# Side-chain replacements in a minibinder against a nucleotidyltransferase substrate binding protein

The target was a nucleotidyltransferase substrate binding protein from Deinococci.

Target sequence: MDRLAQRISIAHRALETLAELPLGSSADTVIRDAAIQRFEYTLEAVWKAAQLYFRECEGIDLASPKSPKGVVRACYEVGILTEAEGRWGMQMVDDRNSTAHTYNEELAKAIFSRLPEHLALMRRLLEALGRNA

Starting binder sequence: NEVERLLASIQRILAEALEIRRRIAAGDGDIAGLKEQAKQLAKELRRLFRAVDKYEEAEEELRRRQ

A model of the two together, with the target as the first chain:
């Protein structure tokens, strides 16, 4: 029906697949790889929901193949994210871009260690999009 | 219409992935097979999200030209 509501729902479900993994503890490489893969598609889903929100509800066209940090800035500018959350959101985007290099063990561990905070931030963002939509 | 079909497929696959995870956590069934199935579903989800993006980009391009 409403495409924005549908995209928010899909993003929530994707987030739940990530949240079901044991993110708060040391994990073997199989769990870590699964978490990073789920982080990839979850962030993608959250991203698309946010882009559609800004177009439909704020009149701001954030559509671009190469502007992932623009969503974070827009969320900060309209008050959805605090300045601290915006800085963490920039780290989250950088981590998403780095997932192509997670054959690097140290990088994979670093990204995995940040996933609980990324999950919390994505959940907050989706809740705010749903309230303001 | 194509975007709606893809999104419906995504919703169904996400529900299936959550159910497989519940079964793995409960020790219900062939755990190794369930883990492999979950891995394949995640790959399919990434493919479907990209396909939706492709069709939505085409819709956006048409809207800009009007």

All structures and binding outcomes here were computed, and none was tested by experiment.

## Gln11Glu/Arg21Leu

Both replacements lay in the binder's first helix. The starting design could not be placed reliably on the target, so neither old residue had assignable contacts. The variant was predicted to be a far better binder and became the parent sequence. Glu11 hydrogen-bonded to target Gln6 and lay against Ile10, while Leu21 nestled among target Thr17, Glu20 and Arg38. Removing a positive charge near target Arg38 may have helped, although neither replacement was tested alone.

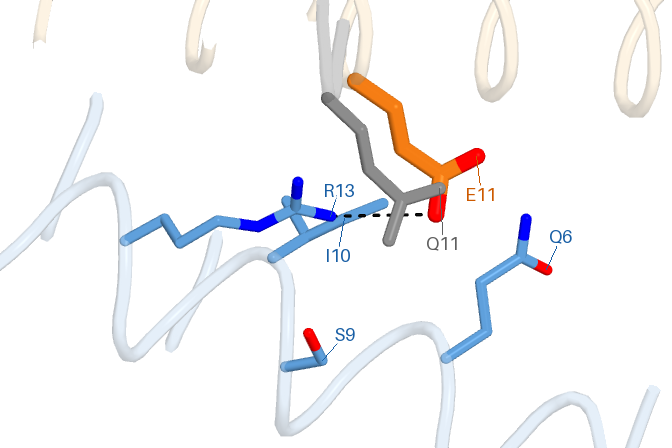
Gln11Glu, with the old side chain gray, the new one orange, and target Gln6, Ser9, Ile10 and Arg13 blue. Throughout, dashed lines are the polar contacts of just the one model drawn; a bond that most other predictions lack is treated as absent in the text.

## Leu21Phe/Arg64Glu

Binder Leu21 sat against target Thr17, Glu20 and Arg38; Arg64, in the second helix, paired with target Asp61 and hydrogen-bonded to Ser64. The replacements were predicted to reduce affinity and were dropped. Neither new residue held a contact, and the binder shifted, losing first-helix contacts with target Gln6, Arg7 and Ile10. The ring may have been too bulky, or Glu64 repelled by target Asp61.

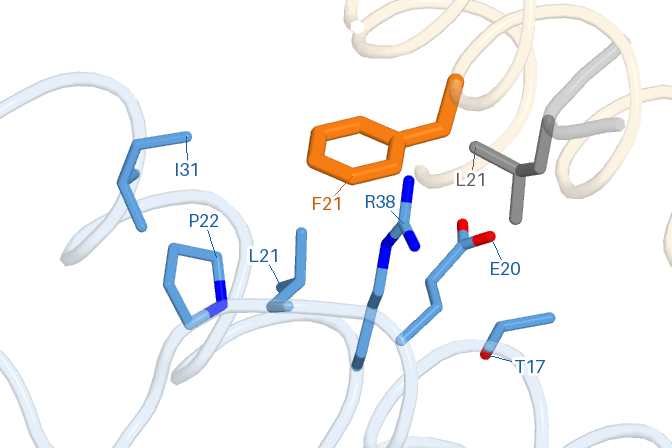
Leu21Phe beside target Thr17, Glu20, Ile31 and Arg38.

## Glu2Ile/Leu21Arg/Lys39Val

Binder Glu2 had no lasting partner, Leu21 occupied the patch around target Thr17, and Lys39 grazed target Gln37. With these replacements the binder was expected to bind more loosely, so the parent sequence stood. Arg21 retained only target Glu20, Ile2 and Val39 engaged nothing, and binder Leu14 and Leu18 lost some packing. Leucine probably suited position 21 better than a long, charged side chain.

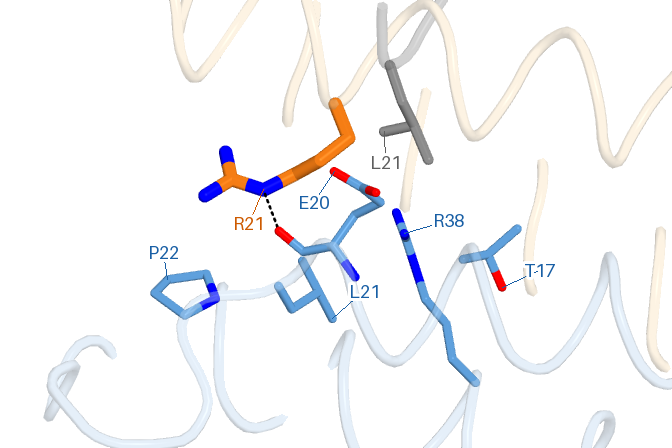
Leu21Arg beside target Thr17, Glu20 and Arg38.

## Lys39Asn/Arg46Gln/Asp53Asn

Along the binder's second helix, Lys39 brushed target Gln37, Arg46 lay across target Gln37 and Tyr41 while pairing with Glu40, and Asp53 bridged target Lys48 and Lys66. The modelled interface was likely better than the parent's, and all three replacements were carried forward. Gln46 hydrogen-bonded to target Glu40 and Asn53 to target Glu44, while Asn39 made only glancing contacts. Salt bridges had given way to neutral hydrogen bonds, which did not obviously explain the gain.

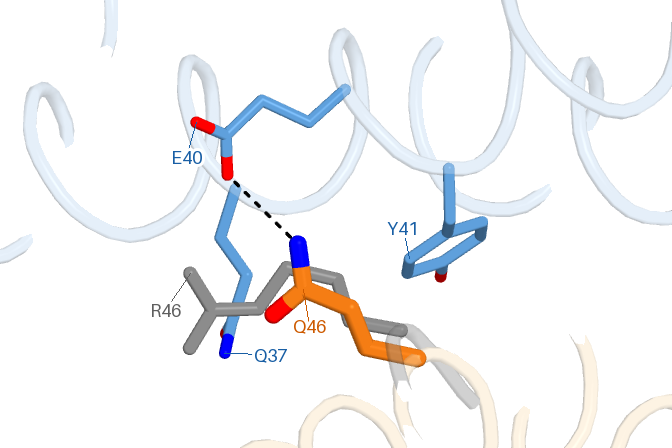
Arg46Gln beside target Gln37, Glu40 and Tyr41.

## Leu18Glu/Leu45Asp/Gln46Gly

Binder Leu18 rested on target Arg13, Glu16 and Thr17, Leu45 covered target Tyr41, and Gln46 bonded to target Glu40. This variant was predicted to be a far poorer binder and was discarded. It no longer had a reliable docking position. Carboxylates are costly to bury where leucines once packed, and glycine destabilizes helices, so any of the three could have contributed.

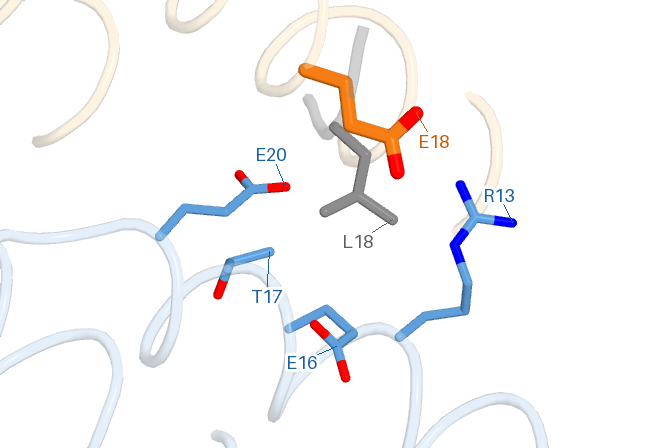
Leu18Glu with target Arg13, Glu16, Thr17 and Glu20.

## Phe49Met/Asn53Arg/Glu56Gln

Binder Phe49 fitted against target Ile10, Tyr41 and Ala45, Asn53 contacted target Glu44 and Lys48, and Glu56 paired with target Arg7. Predicted affinity fell sharply, and the parent sequence was kept. Again no dependable complex emerged. Plausible causes were the missing aromatic ring and a more positive surface facing target Arg7 and Lys48.

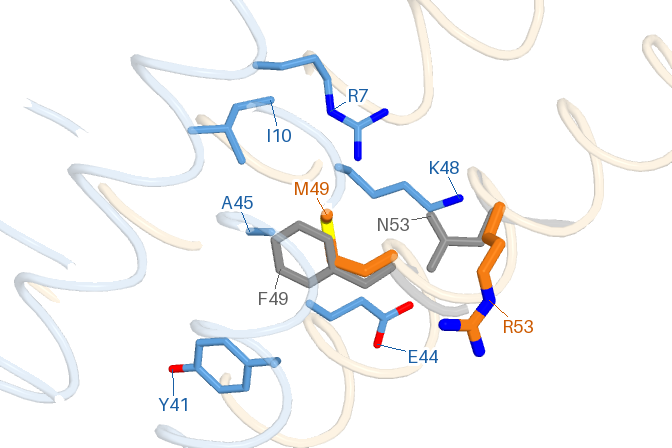
Phe49Met/Asn53Arg laid onto the parent's pose, with target Arg7, Ile10, Tyr41, Glu44 and Lys48.

## Ile10Trp/Leu45Val/Phe49Met

Binder Ile10 touched the target's own Ile10, while binder Leu45 and Phe49 shared target Tyr41. The variant was expected to bind much more loosely and was set aside. All three new residues reached target Tyr41, but Met49 lacked the ring's contacts with target Ile10 and Ala45, and binder Glu11 left target Gln6. Both Met49 variants had fared badly, suggesting a need for phenylalanine without isolating it.

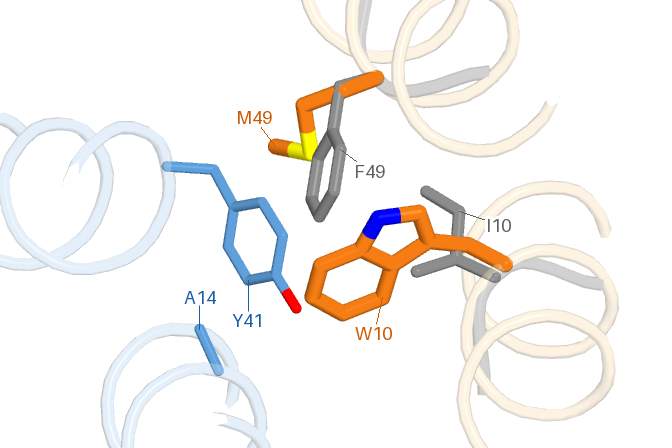
Ile10Trp/Phe49Met near target Ala14 and Tyr41, with the old binder laid onto the new pose.

## Glu4Asn/Arg50Met

Binder Glu4 skimmed target Arg3, and Arg50 had no persistent contact. The computed interface was about as good as that of the parent sequence, which stayed. Asn4 hydrogen-bonded to target Arg3, while Met50 found no partner. A bond at the interface's edge probably gained little over bonding to water.

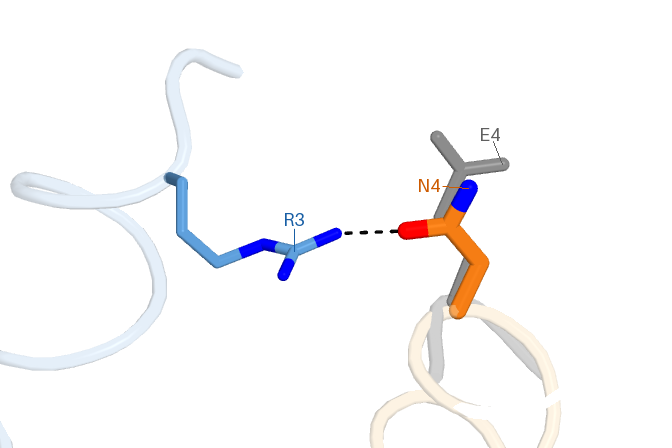
Glu4Asn beside target Arg3.

## Asn39Gln/Gln46Arg

Binder Asn39 lightly touched target Ala34, Gln37 and Arg38, and Gln46 bonded to target Glu40. Predicted binding was on par with the parent sequence, and neither replacement was kept. Gln39 made the same faint contacts, and Arg46 restored the salt bridge to target Glu40. That carboxylate apparently accepted either a neutral or a charged donor.

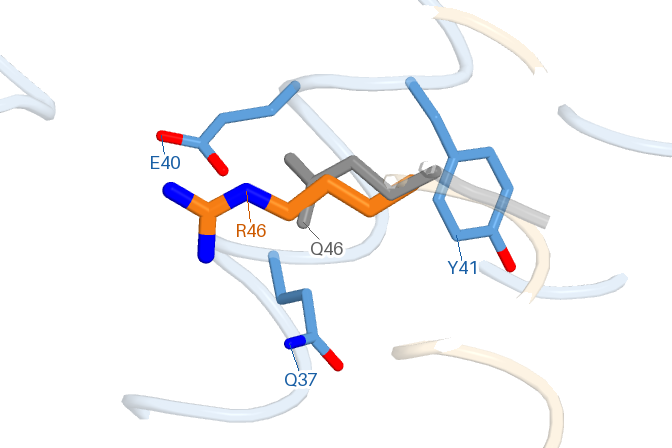
Gln46Arg beside target Gln37, Glu40 and Tyr41.

## Ala15Asp/Lys35Leu

Neither Ala15 in the binder's first helix nor Lys35 in its second consistently reached the target. The pair was predicted to enhance affinity and entered the parent sequence. Asp15 formed a salt bridge with target Arg13, and Leu35 met target Val30. Binder Arg22 also paired with target Glu20, and binder Ala38 gained a backbone hydrogen bond to target Arg38. Charge pairing and added hydrophobic contact may both have helped.

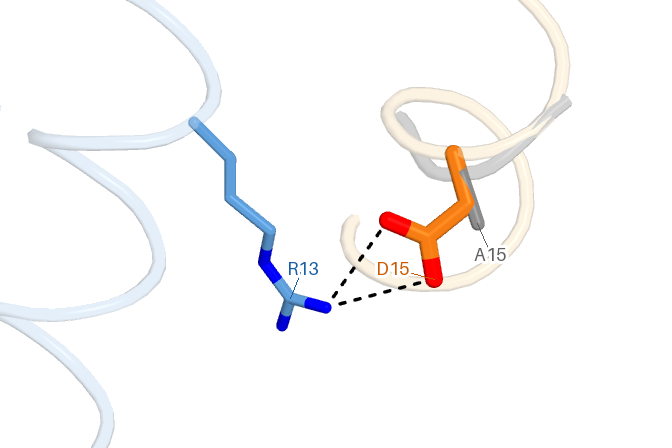
Ala15Asp beside target Arg13.

## Asn39Asp/Glu56Trp/Glu59Gln

Binder Asn39 now hydrogen-bonded to target Arg38, Glu56 bridged target Arg3 and Arg7, and Glu59 had no regular partner. The models indicated a far poorer binder, which was not retained. Trp56 leaned on target Lys48 without either salt bridge, Asp39 only grazed target Gln37, and Gln59 remained unengaged. Losing the acid beside the target's arginines was a likely contributor.

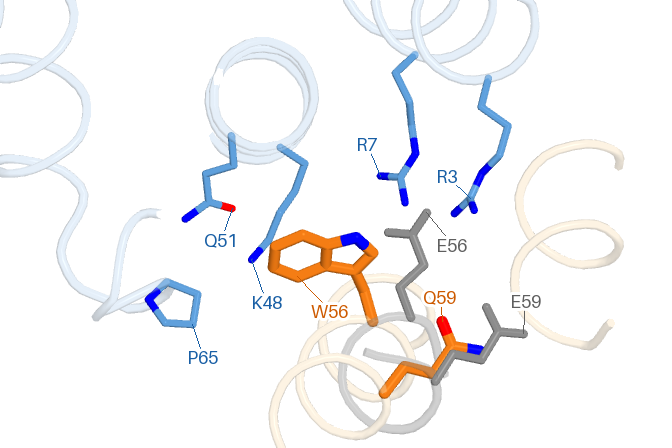
Glu56Trp/Glu59Gln with target Arg3, Arg7, Lys48 and Gln51.

## Glu11Met/Gln46Lys/Glu56Asp

Binder Glu11 engaged target Gln6, Ile10 and Arg13; Gln46 met target Gln37, Glu40 and Tyr41; and Glu56 held target Arg3 and Arg7. The variant was expected to bind about as before, leaving the parent sequence unchanged. Met11 lay along target Ser9, Ile10 and Arg13, Lys46 paired with target Glu40, and Asp56 kept target Arg7. Each seemed to preserve enough of its predecessor's role.

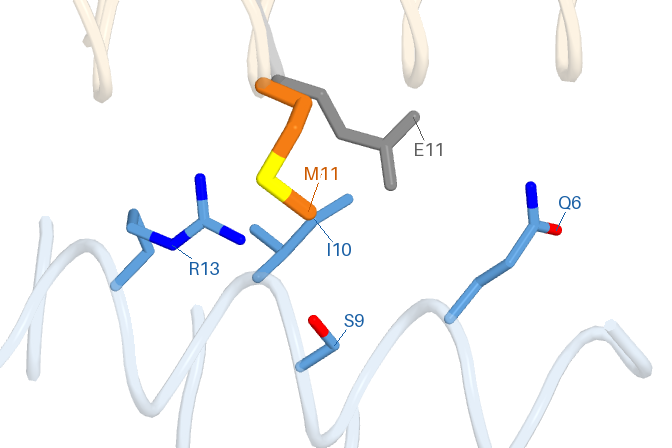
Glu11Met beside target Gln6, Ser9, Ile10 and Arg13.

## Glu4Ala/Leu45Ile/Arg64Asp

Binder Glu4 brushed target Arg3, Leu45 rested on target Tyr41, and Arg64 paired with target Asp61. The predicted interface roughly equalled the parent's, and the variant was not adopted. Ala4 stayed marginal, Ile45 still covered target Tyr41, and Asp64 lost the salt bridge. That bridge therefore looked dispensable, pointing to Phe21 as the likelier problem in Leu21Phe/Arg64Glu.

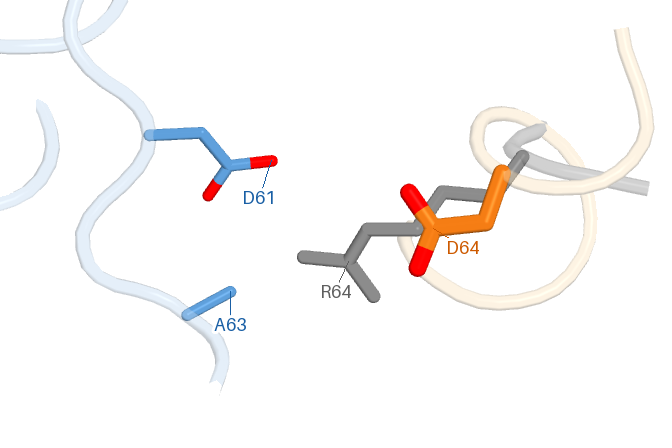
Arg64Asp with target Asp61 and Ala63.

## Glu56Val/Arg64His

Binder Glu56 formed salt bridges with target Arg3 and Arg7, as Arg64 did with target Asp61. The result was predicted to be a much weaker binder and was dropped. Val56 scarcely reached target Arg7, and His64 only skimmed target Asp61. Since losing Arg64 had just been tolerated, the missing carboxylate at 56 was the probable cause.

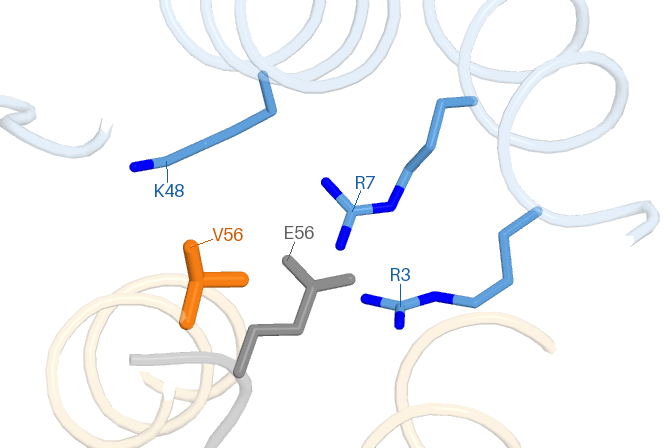
Glu56Val with target Arg3, Arg7 and Lys48.

## Lys43Glu/Ala51Leu/Val52Ala

In the binder's second helix, Lys43 grazed target Gln37, Val52 grazed target Arg7, and Ala51 had no stable contact. The replacements raised predicted affinity and joined the parent sequence. Their own contacts hardly changed, but binder Glu56 gained a salt bridge to target Lys48, and binder Arg63 no longer sat close to target Arg55. The benefit may have been indirect and electrostatic.

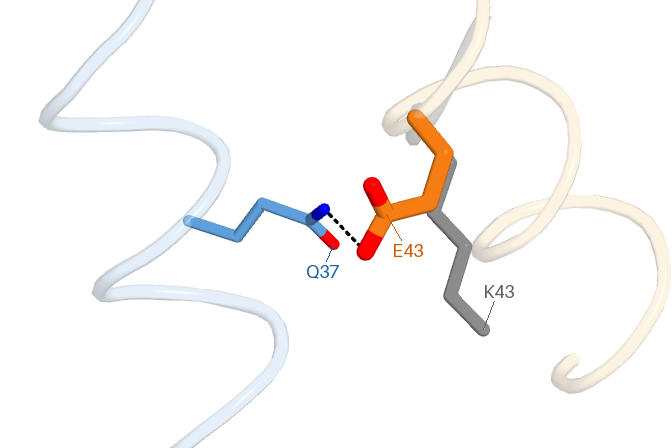
Lys43Glu beside target Gln37.

## Glu11Ser/Leu35Lys/Glu43Asp

Binder Glu11 lay on target Ile10 and paired with Arg13, Leu35 covered target Val30, and Glu43 brushed target Gln37. The variant was expected to bind less tightly and was not kept. Ser11 and Asp43 hydrogen-bonded to target Arg13 and Gln37, respectively, but Lys35 left target Val30, and binder Arg63 again approached target Arg55. The new bonds apparently could not offset lost packing and poorer charge pairing.

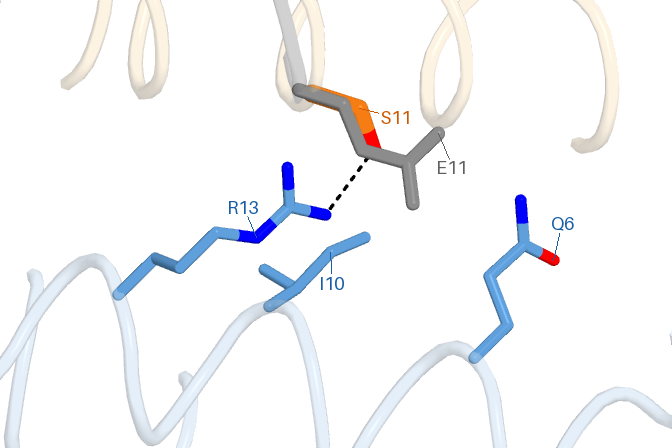
Glu11Ser beside target Gln6, Ile10 and Arg13.

## Arg22His/Glu43Thr/Ala52Thr

Binder Arg22 paired with target Glu20, while Glu43 and Ala52 lightly touched target Gln37 and Arg7, respectively. The modelled interface was about equal to that of the parent sequence, which was retained. His22 rested against target Glu20, Thr43 hydrogen-bonded to target Gln37, and Thr52 remained peripheral. Either the lost salt bridge mattered little or the new contacts compensated.

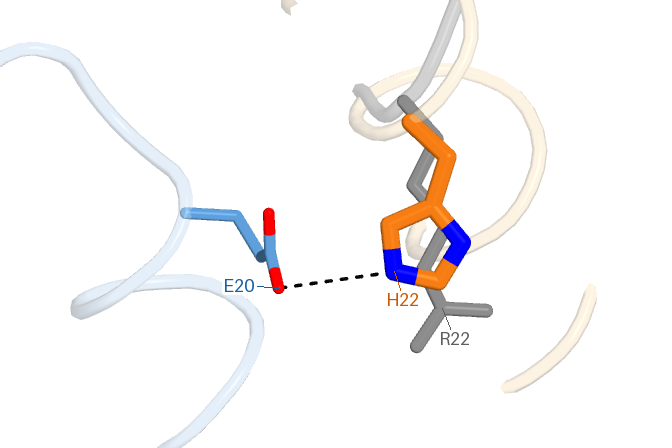
Arg22His beside target Glu20.

## The accumulated replacements

The best design carried Gln11Glu/Ala15Asp/Arg21Leu/Lys35Leu/Lys39Asn/Lys43Glu/Arg46Gln/Ala51Leu/Val52Ala/Asp53Asn. It had a confidently modelled interface and was predicted to bind far better than the starting design.

Final binder sequence: NEVERLLASIERILDEALEILRRIAAGDGDIAGLLEQANQLAEELQRLFRLANKYEEAEEELRRRQ

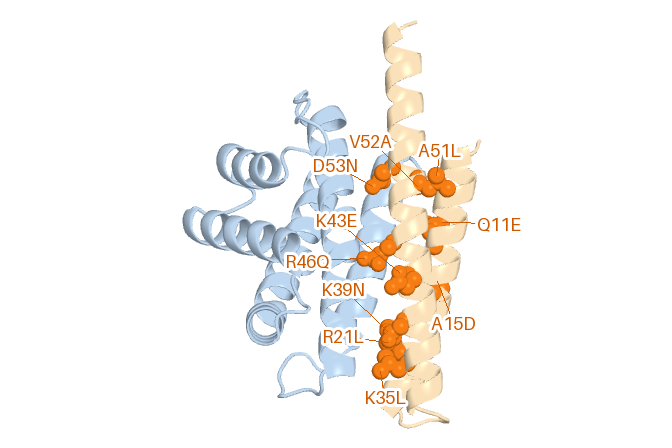
The final complex, with the target pale blue, the binder pale orange and the replaced side chains as orange spheres.

The predictions favored a hydrophobic face spanning both binder helices. Binder Leu7, Ile10, Leu14 and Phe49 surrounded target Ile10, while Phe49 and either leucine or isoleucine at 45 covered target Tyr41. Leucines at binder positions 18 and 21 met target Thr17, and another at 35 met target Val30.

Around that face, they favored an acid at binder position 56 for target Arg3, Arg7 and Lys48, and acids at 11 and 15 for target Arg13, although methionine was tolerated at 11. Position 46 suited a hydrogen-bond donor for target Glu40, whether glutamine, lysine or arginine. Binder asparagines at 39 and 53 ended up bonded to target Arg38 and Arg7, while binder positions 4, 50 and 64 appeared permissive.

With the caveat that replacements always came in groups, the predictions argued against putting charges at binder positions 18, 21, 35 or 45, adding bulky aromatics at 10 or 21, exchanging Phe49 for methionine, or removing the negative charge at 56.